Side-chain swaps in an antibody Fv against a LuxR-type domain protein

The target is an HTH (helix-turn-helix) LuxR-type domain-containing protein from Rhizobiaceae, and the sequence used here may be just one domain of it.

Target sequence: MSSENDLSPLPALTEIEKRCLELAANGRTPADIVLETDIAMTRVTDAICSAIEKLGARNITGAITRAARLRLI

Starting antibody Fv: VH: QVQLVQSGAEVKKPGASVKVSCKASGYTLTDDYMHWVRQAPGQGLEWMGRILVDAGITKYAPRLQDRVTMTRDTSTSTVYMELSSLRSEDTAVYYCARDSDSEDFYWGQGTTVTVSS VL: DVVMTQSPLSLPVTLGQPASISCKSSQSSTNPWIPIYVNWFQQRPGQSPRRLIYWISNRDSGVPDRFSGSGSGTDFTLKISRVEAEDVGVYYCMQMKGMTATFGQGTRLEIK

Modelled complex:
């Protein structure tokens, strides 16, 4: 549970973070994301890690669910 | 060019706290991680923790989590590491290190903290 | 939590000869979305560390071709094909997991 800011709903996801989560939500693996984009694997994994933390999730499934519920993806 | 400039050397007594700053220049803090790493005299590198700078979310090494706090001030492009209840074994050089999407892993110049009675 | 074991801890080498440094990770569960990978750092005497290799085998900008990284599973290696005088220093592997890190003990490379 985040209490960092006043009533800000959550930190903004970057475009790379949103794109990686959307692809993951559609069944893509990290390797698939690298192949389908020009995003290097290190940037894909950093984006997923950062998104999970920003969304306060325990894992990617939770991050996808929360991002979808909040209409971030 | 990215540069990380840390605050100056500190001498502290056991039981005190120290707060080291790390200011980024040539770059605005973004969705990067800032790591803190220390090195006791003659010893290896020890990861202390990191902060996801934009969100302010932290993760600390288990051995230090009860004594370390990392914060940031995005308006001044500065991150901070505070270590409390200092002991002589906390004598070390403290480094900040930026992990960014530029694929470079930049290090500050280091801040010497000496804990002695 | 992850433990990184480096060997050797001291590595005397004759100029122009190859050097090899090993890092072994303790076993831990992996999340394919938060993989475990290794970076290598060099610390020259009196200096801040410098990253040489990221994601197991990729050289950072400006790192000479004589440095190479490899590995898979729990075993990782840094090689220097021909040691030069400027290579003196301590080398660290660092394992990343979910943007948390664990350093090996370091390997001191010295010229014989």
């Amino acid at each position: 549970m985040s209490s960092e800011n006043d009533l800000s709903p959550l930190p903004a996801l970057t475009e790379i973070e949103k794109r990686c989560l959307e692809l993951a939500a559609n069944g893509r693996t990290p390797a698939d994301i690298v192949l389908e984009t020009d995003i290097a694997m290190t940037r894909v994994t950093d984006a997923i890690c950062s998104a999970i933390e920003k969304l306060g999730a325990r894992n990617i499934t939770g991050a996808i669910t929360r991002a979808a519920r909040l209409r971030l993806i | 060019q990215v540069q990380l400039v840390q605050s100056g050397a500190e001498v502290k007594k056991p039981g005190a706290s120290v707060k080291v700053s790390c200011k980024a220049s040539g770059y605005t803090l973004t969705d990067d991680y800032m790591h803190w790493v220390r090195q006791a005299p003659g010893q290896g590198l020890e990861w202390m923790g990191r902060i996801l700078v934009d969100a302010g979310i932290t993760k600390y090494a288990p051995r230090l989590q009860d004594r370390v706090t990392m914060t940031r001030d995005t308006s001044t492009s500065t991150v901070y590491m505070e270590l409390s209840s200092l002991r002589s074994e906390d004598t070390a050089v403290y480094y900040c290190a930026r992990d960014s999407d530029s694929e470079d892993f930049y290090w500050g110049q280091g801040t010497t903290v000496t804990v002695s009675s | 939590d992850v433990v990184m074991t480096q060997s050797p801890l001291s590595l005397p080498v004759t100029l122009g000869q190859p050097a090899s440094i090993s890092c072994k990770s303790s076993q831990s569960s992996t999340n394919p979305w938060i993989p475990i990978y290794v970076n290598w750092f060099q610390q020259r005497p009196g200096q801040s560390p410098r990253r040489l290799i990221y994601w197991i085998s990729n050289r950072d900008s400006g790192v000479p071709d004589r440095f190479s990284g490899s590995g898979s599973g729990t075993d990782f290696t840094l090689k220097i094909s021909r040691v030069e005088a400027e290579d003196v220093g301590v080398y660290y592997c660092m394992q990343m997991k979910g943007m948390t890190a664990t350093f090996g003990q370091g390997t001191r490379l010295e010229i014989k």

Binder residues carry H: for the heavy chain or L: for the light chain, and target residues have no prefix. Numbering runs sequentially along each chain. Every structure and effect reported here rests on a model's prediction of the interface, not on measurement.

The site is mostly helical. It has a largely nonpolar patch around A24, P30, I33, I48 and I60, and a charged stretch that includes R43, D46, E53 and K54. At the start, the light chain covers the patch and the heavy chain faces the charges. Each round is compared with the baseline, the best design up to that point.

1. L:W33->Y is computed to be unfavorable. The tryptophan, in CDR-L1, lies against A24, R28, T29, P30, I33, I48 and I60. The variant cannot be placed reliably, so its contacts are unknown, but a smaller, more polar ring may cover this patch less well. The starting design remains the baseline.

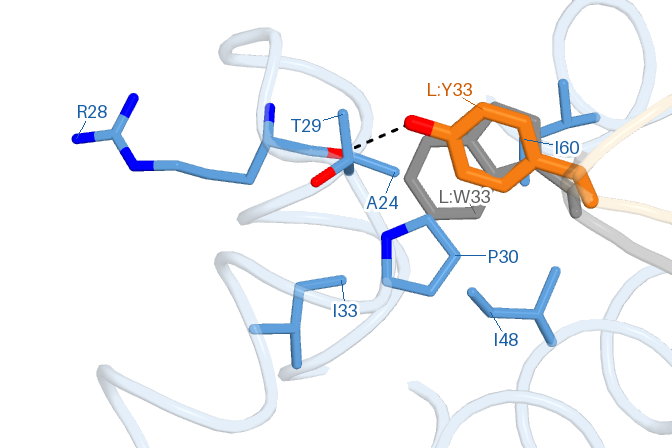
L:W33->Y beside target A24, P30, I33, I48 and I60, with the old side chain gray, the new one orange and the target's residues blue. Throughout, dashed lines are the polar contacts of just the one model drawn; the text goes by what most predictions agree on, which may be fewer bonds.

2. H:Y33->H comes out behind in the prediction and is dropped. This CDR-H1 tyrosine rests on E53 and hydrogen bonds to it. Histidine is shorter and may not reach a partner as easily, though the modelled complex is too uncertain to confirm this.

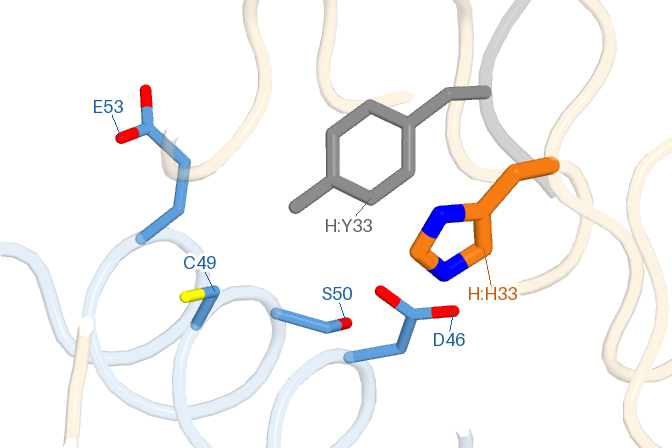
H:Y33->H with target D46, C49, S50 and E53.

3. With H:D101->Y/L:G98->V/L:M99->N, the design is less likely to bind, by the model. In the baseline, H:D101 of CDR-H3 grazes R43, while in CDR-L3, L:G98 skims C49 and E53 and L:M99 leans on D46 and C49. The swaps add bulk at the first two positions and polarity at the third. No dependable pose emerges, no single swap can be blamed, and none is kept.

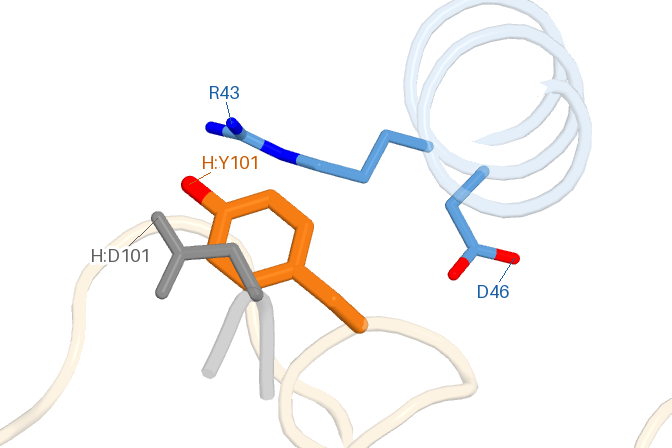
H:D101->Y with target R43 and D46.

4. L:W33->M comes out behind in the prediction. Methionine is hydrophobic, but its flexible chain lacks the broad, flat face that tryptophan lays on the patch around P30 and I48. The variant's placement is uncertain, yet the result suggests that hydrophobicity alone is not enough here. Tryptophan stays.

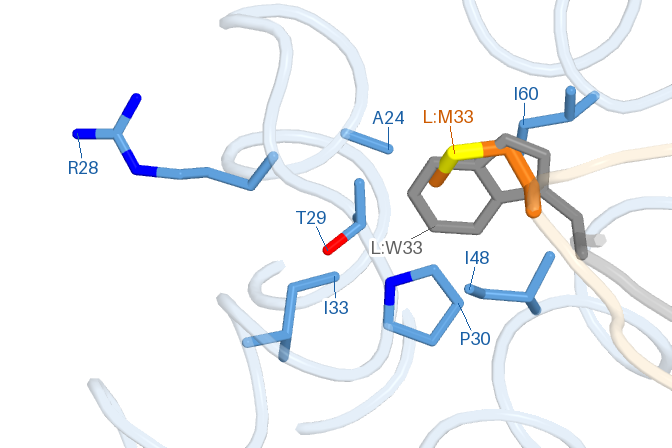
L:W33->M with target A24, P30, I33, I48 and I60.

5. H:D101->H is computed to be favorable and joins the baseline. Where aspartate only brushes R43, histidine settles against both R43 and D46. Removing a negative charge near D46 while adding a ring for packing probably explains the gain, which comes even though H:Y33 loses its hydrogen bond to E53.

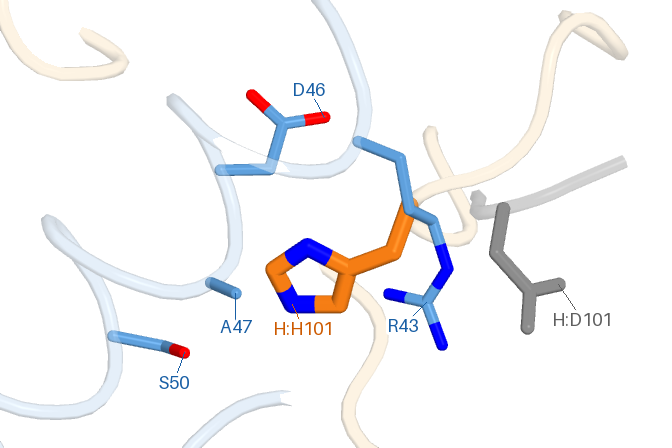
H:D101->H with target R43, D46, A47 and S50.

6. H:Y33->L/H:L52->I/H:D99->T comes out ahead in the prediction, and all three swaps carry forward. H:Y33 touches the target only lightly by now, and leucine makes no lasting contact. In CDR-H2, H:L52 lies on S50 and K54, whereas isoleucine lies on S50 and E53. Threonine in CDR-H3 has no stable contact either, but it removes an acid close to D46. Elsewhere, the salt bridge to K54 passes from H:D31 to H:D54, and H:D31 no longer sits near the like-charged E17. Less repulsion is a plausible reason, though this round does not separate the swaps.

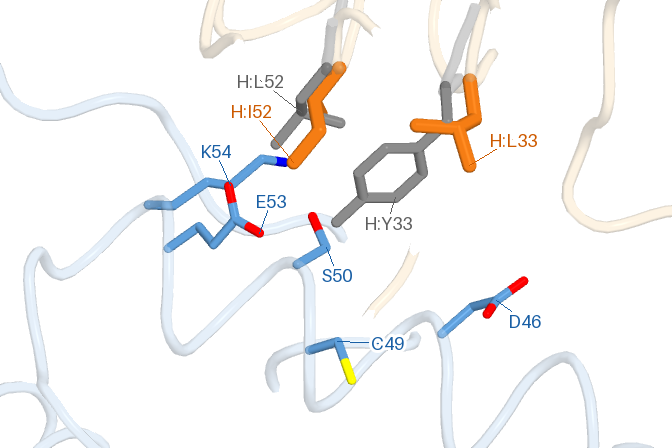
H:L52->I and H:Y33->L with target D46, C49, S50, E53 and K54.

7. H:H101->D makes the design less likely to bind, by the model. Histidine lies against R43 and forms a backbone hydrogen bond with it, while aspartate keeps the packing without the bond. This agrees with round 5 in a different background, so histidine is retained.

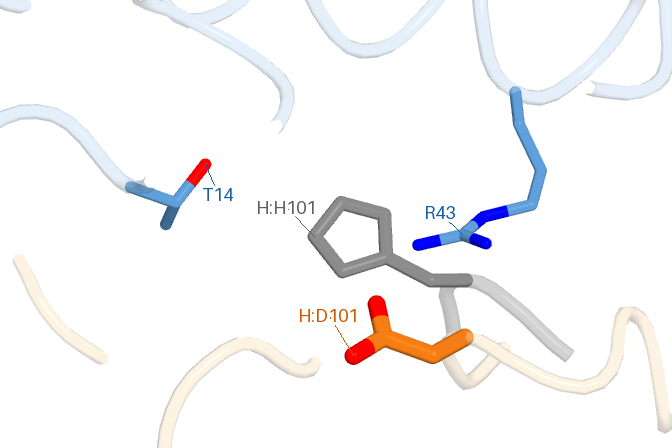
H:H101->D with target T14 and R43.

8. L:P35->M leaves the prediction about level. The CDR-L1 proline rests on T45. Methionine also reaches M41, and both it and L:W33 gain backbone hydrogen bonds to T45, but L:P32 loses touch with P30. The gains and the loss may cancel, and the baseline keeps proline.

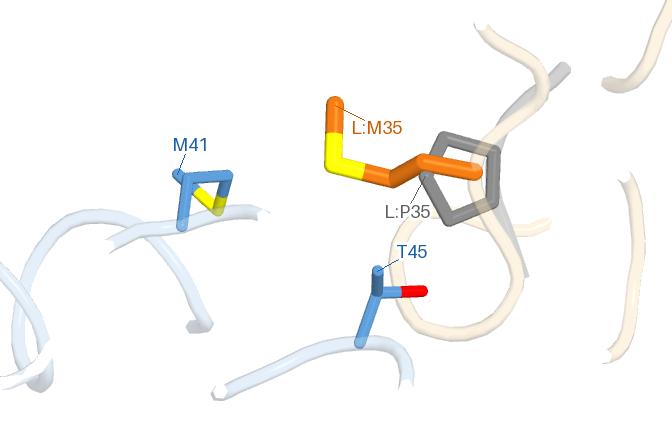
L:P35->M with target M41 and T45.

9. H:A55->I is computed to be strongly unfavorable. The CDR-H2 alanine fits against P11 and K54, and isoleucine holds only K54. Its neighbors suffer too: H:I52 leaves S50, H:I57 leaves E53, and H:D54 loses its salt bridge to K54. A branched side chain seems to unseat the loop, so alanine stays.

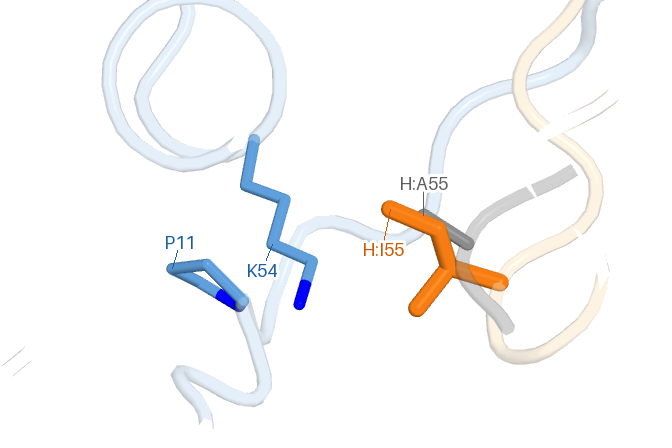
H:A55->I with target P11 and K54.

10. L:W33->T/L:I34->M/L:Y37->K falls far behind in the prediction and is discarded. In the baseline CDR-L1, L:W33 covers the nonpolar patch, L:I34 meets C49 and L:Y37 just reaches D46. The variant has no trustworthy pose. Given rounds 1 and 4, losing the large ring is a likely contributor, but the other swaps may share the cost.

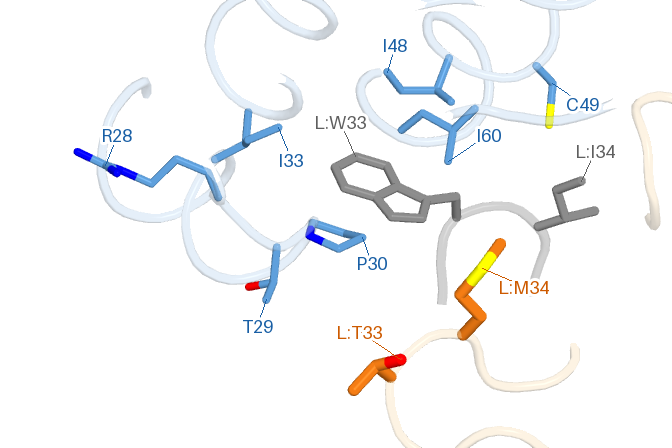
L:W33->T and L:I34->M, with the variant laid onto the earlier design's pose, beside target P30, I33, I48, C49 and I60.

11. For H:H101->E, the computed effect is unfavorable. Glutamate forms a salt bridge with R43 in place of histidine's packing and backbone hydrogen bond. Both acids now trail histidine, perhaps because nearby D46 makes a negative charge costly even when it pairs with R43. The baseline is unchanged.

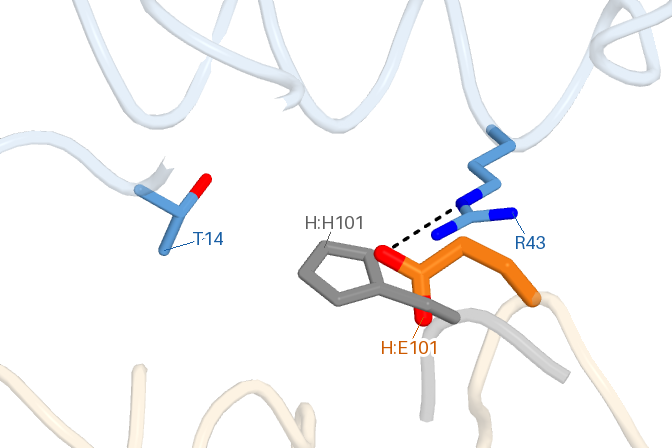
H:H101->E with target T14 and R43.

12. With H:I57->H/L:W33->Y/L:M99->N, the design is about as likely to bind as the baseline, by the model, and is not adopted. H:I57 of CDR-H2 lies on E53 and K54, while histidine meets A12 and hydrogen bonds to K54. Tyrosine keeps most of tryptophan's contacts, loses I33 and bonds to the R28 backbone. Asparagine hydrogen bonds to S50 and E53, where methionine rests on C49 and S50. The pose shifts, and H:R50 loses its salt bridge to E53. Tyrosine is costly alone in round 1, so its companions or the newer background may compensate.

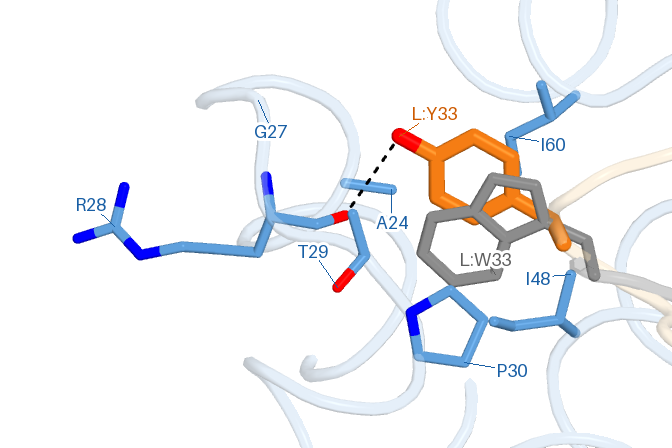
L:W33->Y with target A24, R28, P30, I48 and I60.

13. H:A55->F comes out behind in the prediction, and alanine remains. Phenylalanine still touches P11 and K54, but H:I52 slips off S50, H:I57 slips off K54, and the K54 salt bridge moves from H:D54 to H:D31. Bulk again appears to disturb CDR-H2. The penalty is smaller than with isoleucine, so shape probably matters as well as size.

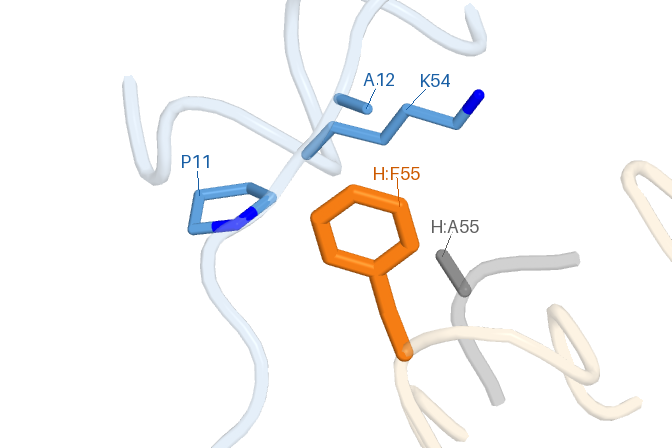
H:A55->F with target P11, A12 and K54.

14. H:I52->R/H:A55->D/H:I57->V is computed to be roughly neutral. Nonpolar packing around P11, S50, E53 and K54 largely gives way to charge pairs: arginine bridges to E17 and D46, aspartate bridges to K54, and valine makes little contact. Each new charge also lands near a like one, arginine by K54 and aspartate by E17. The binder shifts, and H:R50 and H:D54 lose their salt bridges. One network seems to replace another without net gain, so the baseline stands.

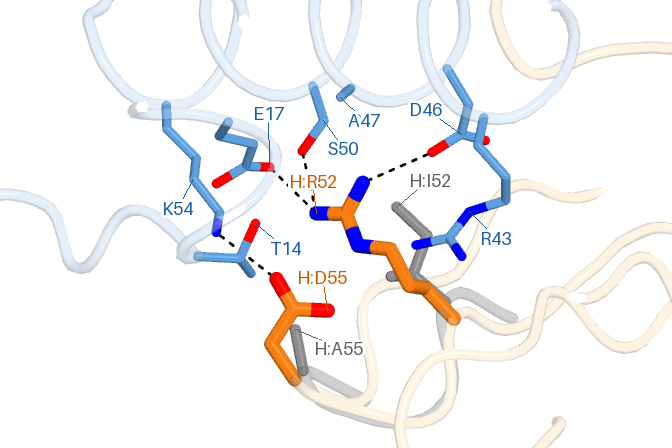
H:I52->R and H:A55->D, with the old binder laid onto the new pose, beside target T14, E17, D46, S50 and K54.

15. H:D31->H/H:I52->D/L:W33->V leaves the design far less likely to bind, by the model, and is set aside. In the baseline, H:D31 of CDR-H1 grazes T14, H:I52 sits on S50 and E53, and L:W33 spans the nonpolar patch. An acid near E53 and a small valine on the patch could both hurt, but the variant cannot be positioned with confidence and the causes stay unresolved.

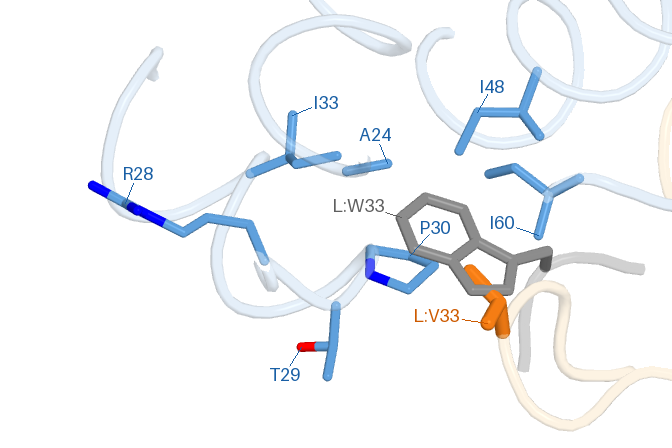
L:W33->V with target A24, P30, I33, I48 and I60.

16. H:L33->Y comes out ahead in the prediction and enters the baseline. Leucine has no consistent partner, whereas tyrosine reaches D46, packs against it and forms a hydrogen bond. H:K59 also gains a salt bridge to E53, while L:I34 leaves C49. This restores the starting residue, now bonded to D46 instead of E53, and suggests that the gain in round 6 comes from one or both of the other swaps.

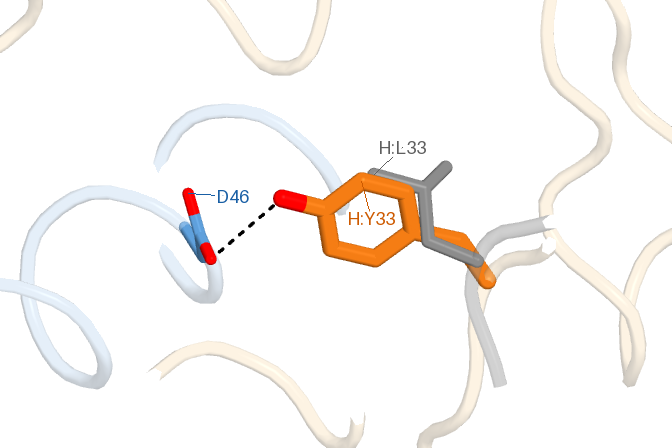
H:L33->Y with target D46.

17. H:I57->R is computed to be highly unfavorable and is not kept. Arginine preserves isoleucine's packing on E53 and K54 and adds a hydrogen bond to the E53 backbone. However, H:K59 loses its salt bridge to E53, and H:A55 parts from P11. Crowding of positive charges near K54 and H:K59 may contribute, though the contacts do not fully explain so large a drop.

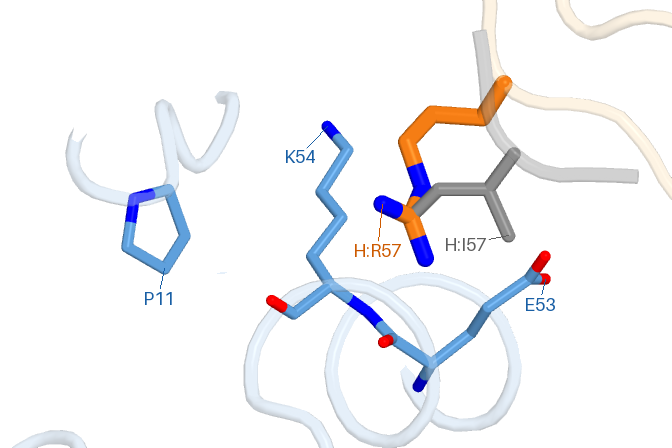
H:I57->R with target P11, E53 and K54.

The best design overall is the baseline from round 16. It differs from the start by H:L52->I/H:D99->T/H:D101->H and comes out far ahead of it in the prediction, with a confidently modelled interface.

Final design: VH: QVQLVQSGAEVKKPGASVKVSCKASGYTLTDDYMHWVRQAPGQGLEWMGRIIVDAGITKYAPRLQDRVTMTRDTSTSTVYMELSSLRSEDTAVYYCARTSHSEDFYWGQGTTVTVSS VL: DVVMTQSPLSLPVTLGQPASISCKSSQSSTNPWIPIYVNWFQQRPGQSPRRLIYWISNRDSGVPDRFSGSGSGTDFTLKISRVEAEDVGVYYCMQMKGMTATFGQGTRLEIK

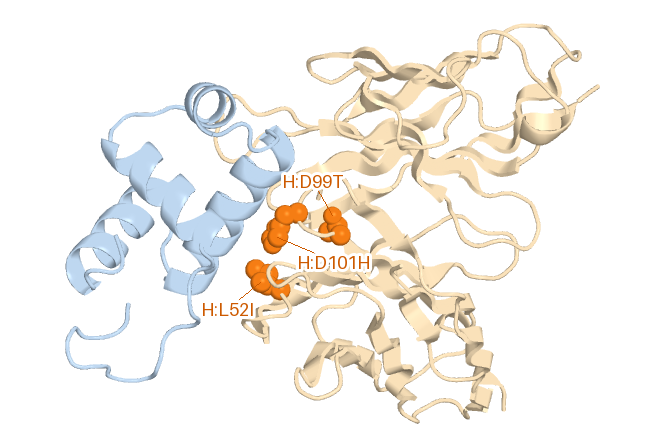
The whole final complex, with the target pale blue, the binder pale orange and the side chains that differ from the start as orange spheres.

On the light chain, the predictions favor a large aromatic side chain over the patch formed by A24, P30, I33, I48 and I60, best supplied by L:W33. Tyrosine breaks even only alongside other swaps, and every variant with a nonaromatic residue there falls behind. L:P32, L:P35, L:Y37, L:W55 and L:M99 extend the packing across P30 and the stretch from M41 to S50.

On the heavy chain, they favor tyrosine at H:33 to hydrogen bond with D46, and histidine over an acid at H:101 beside R43. Neutral threonine at H:99 and isoleucine at H:52 are supported as a pair. In CDR-H2, the preferred arrangement has a small H:A55 and nonpolar H:I52 and H:I57, with salt bridges from H:R50 and H:K59 to E53 and from H:D54 to K54. From CDR-H1, H:D31 pairs with R43.

The predictions argue against shrinking L:W33, placing CDR-H3 acids near D46, putting a bulky hydrophobic residue at H:55, or using arginine at H:57. A new hydrogen bond or salt bridge does not ensure a predicted gain on this target, so each one should be weighed against the contacts that the residue and its neighbors give up.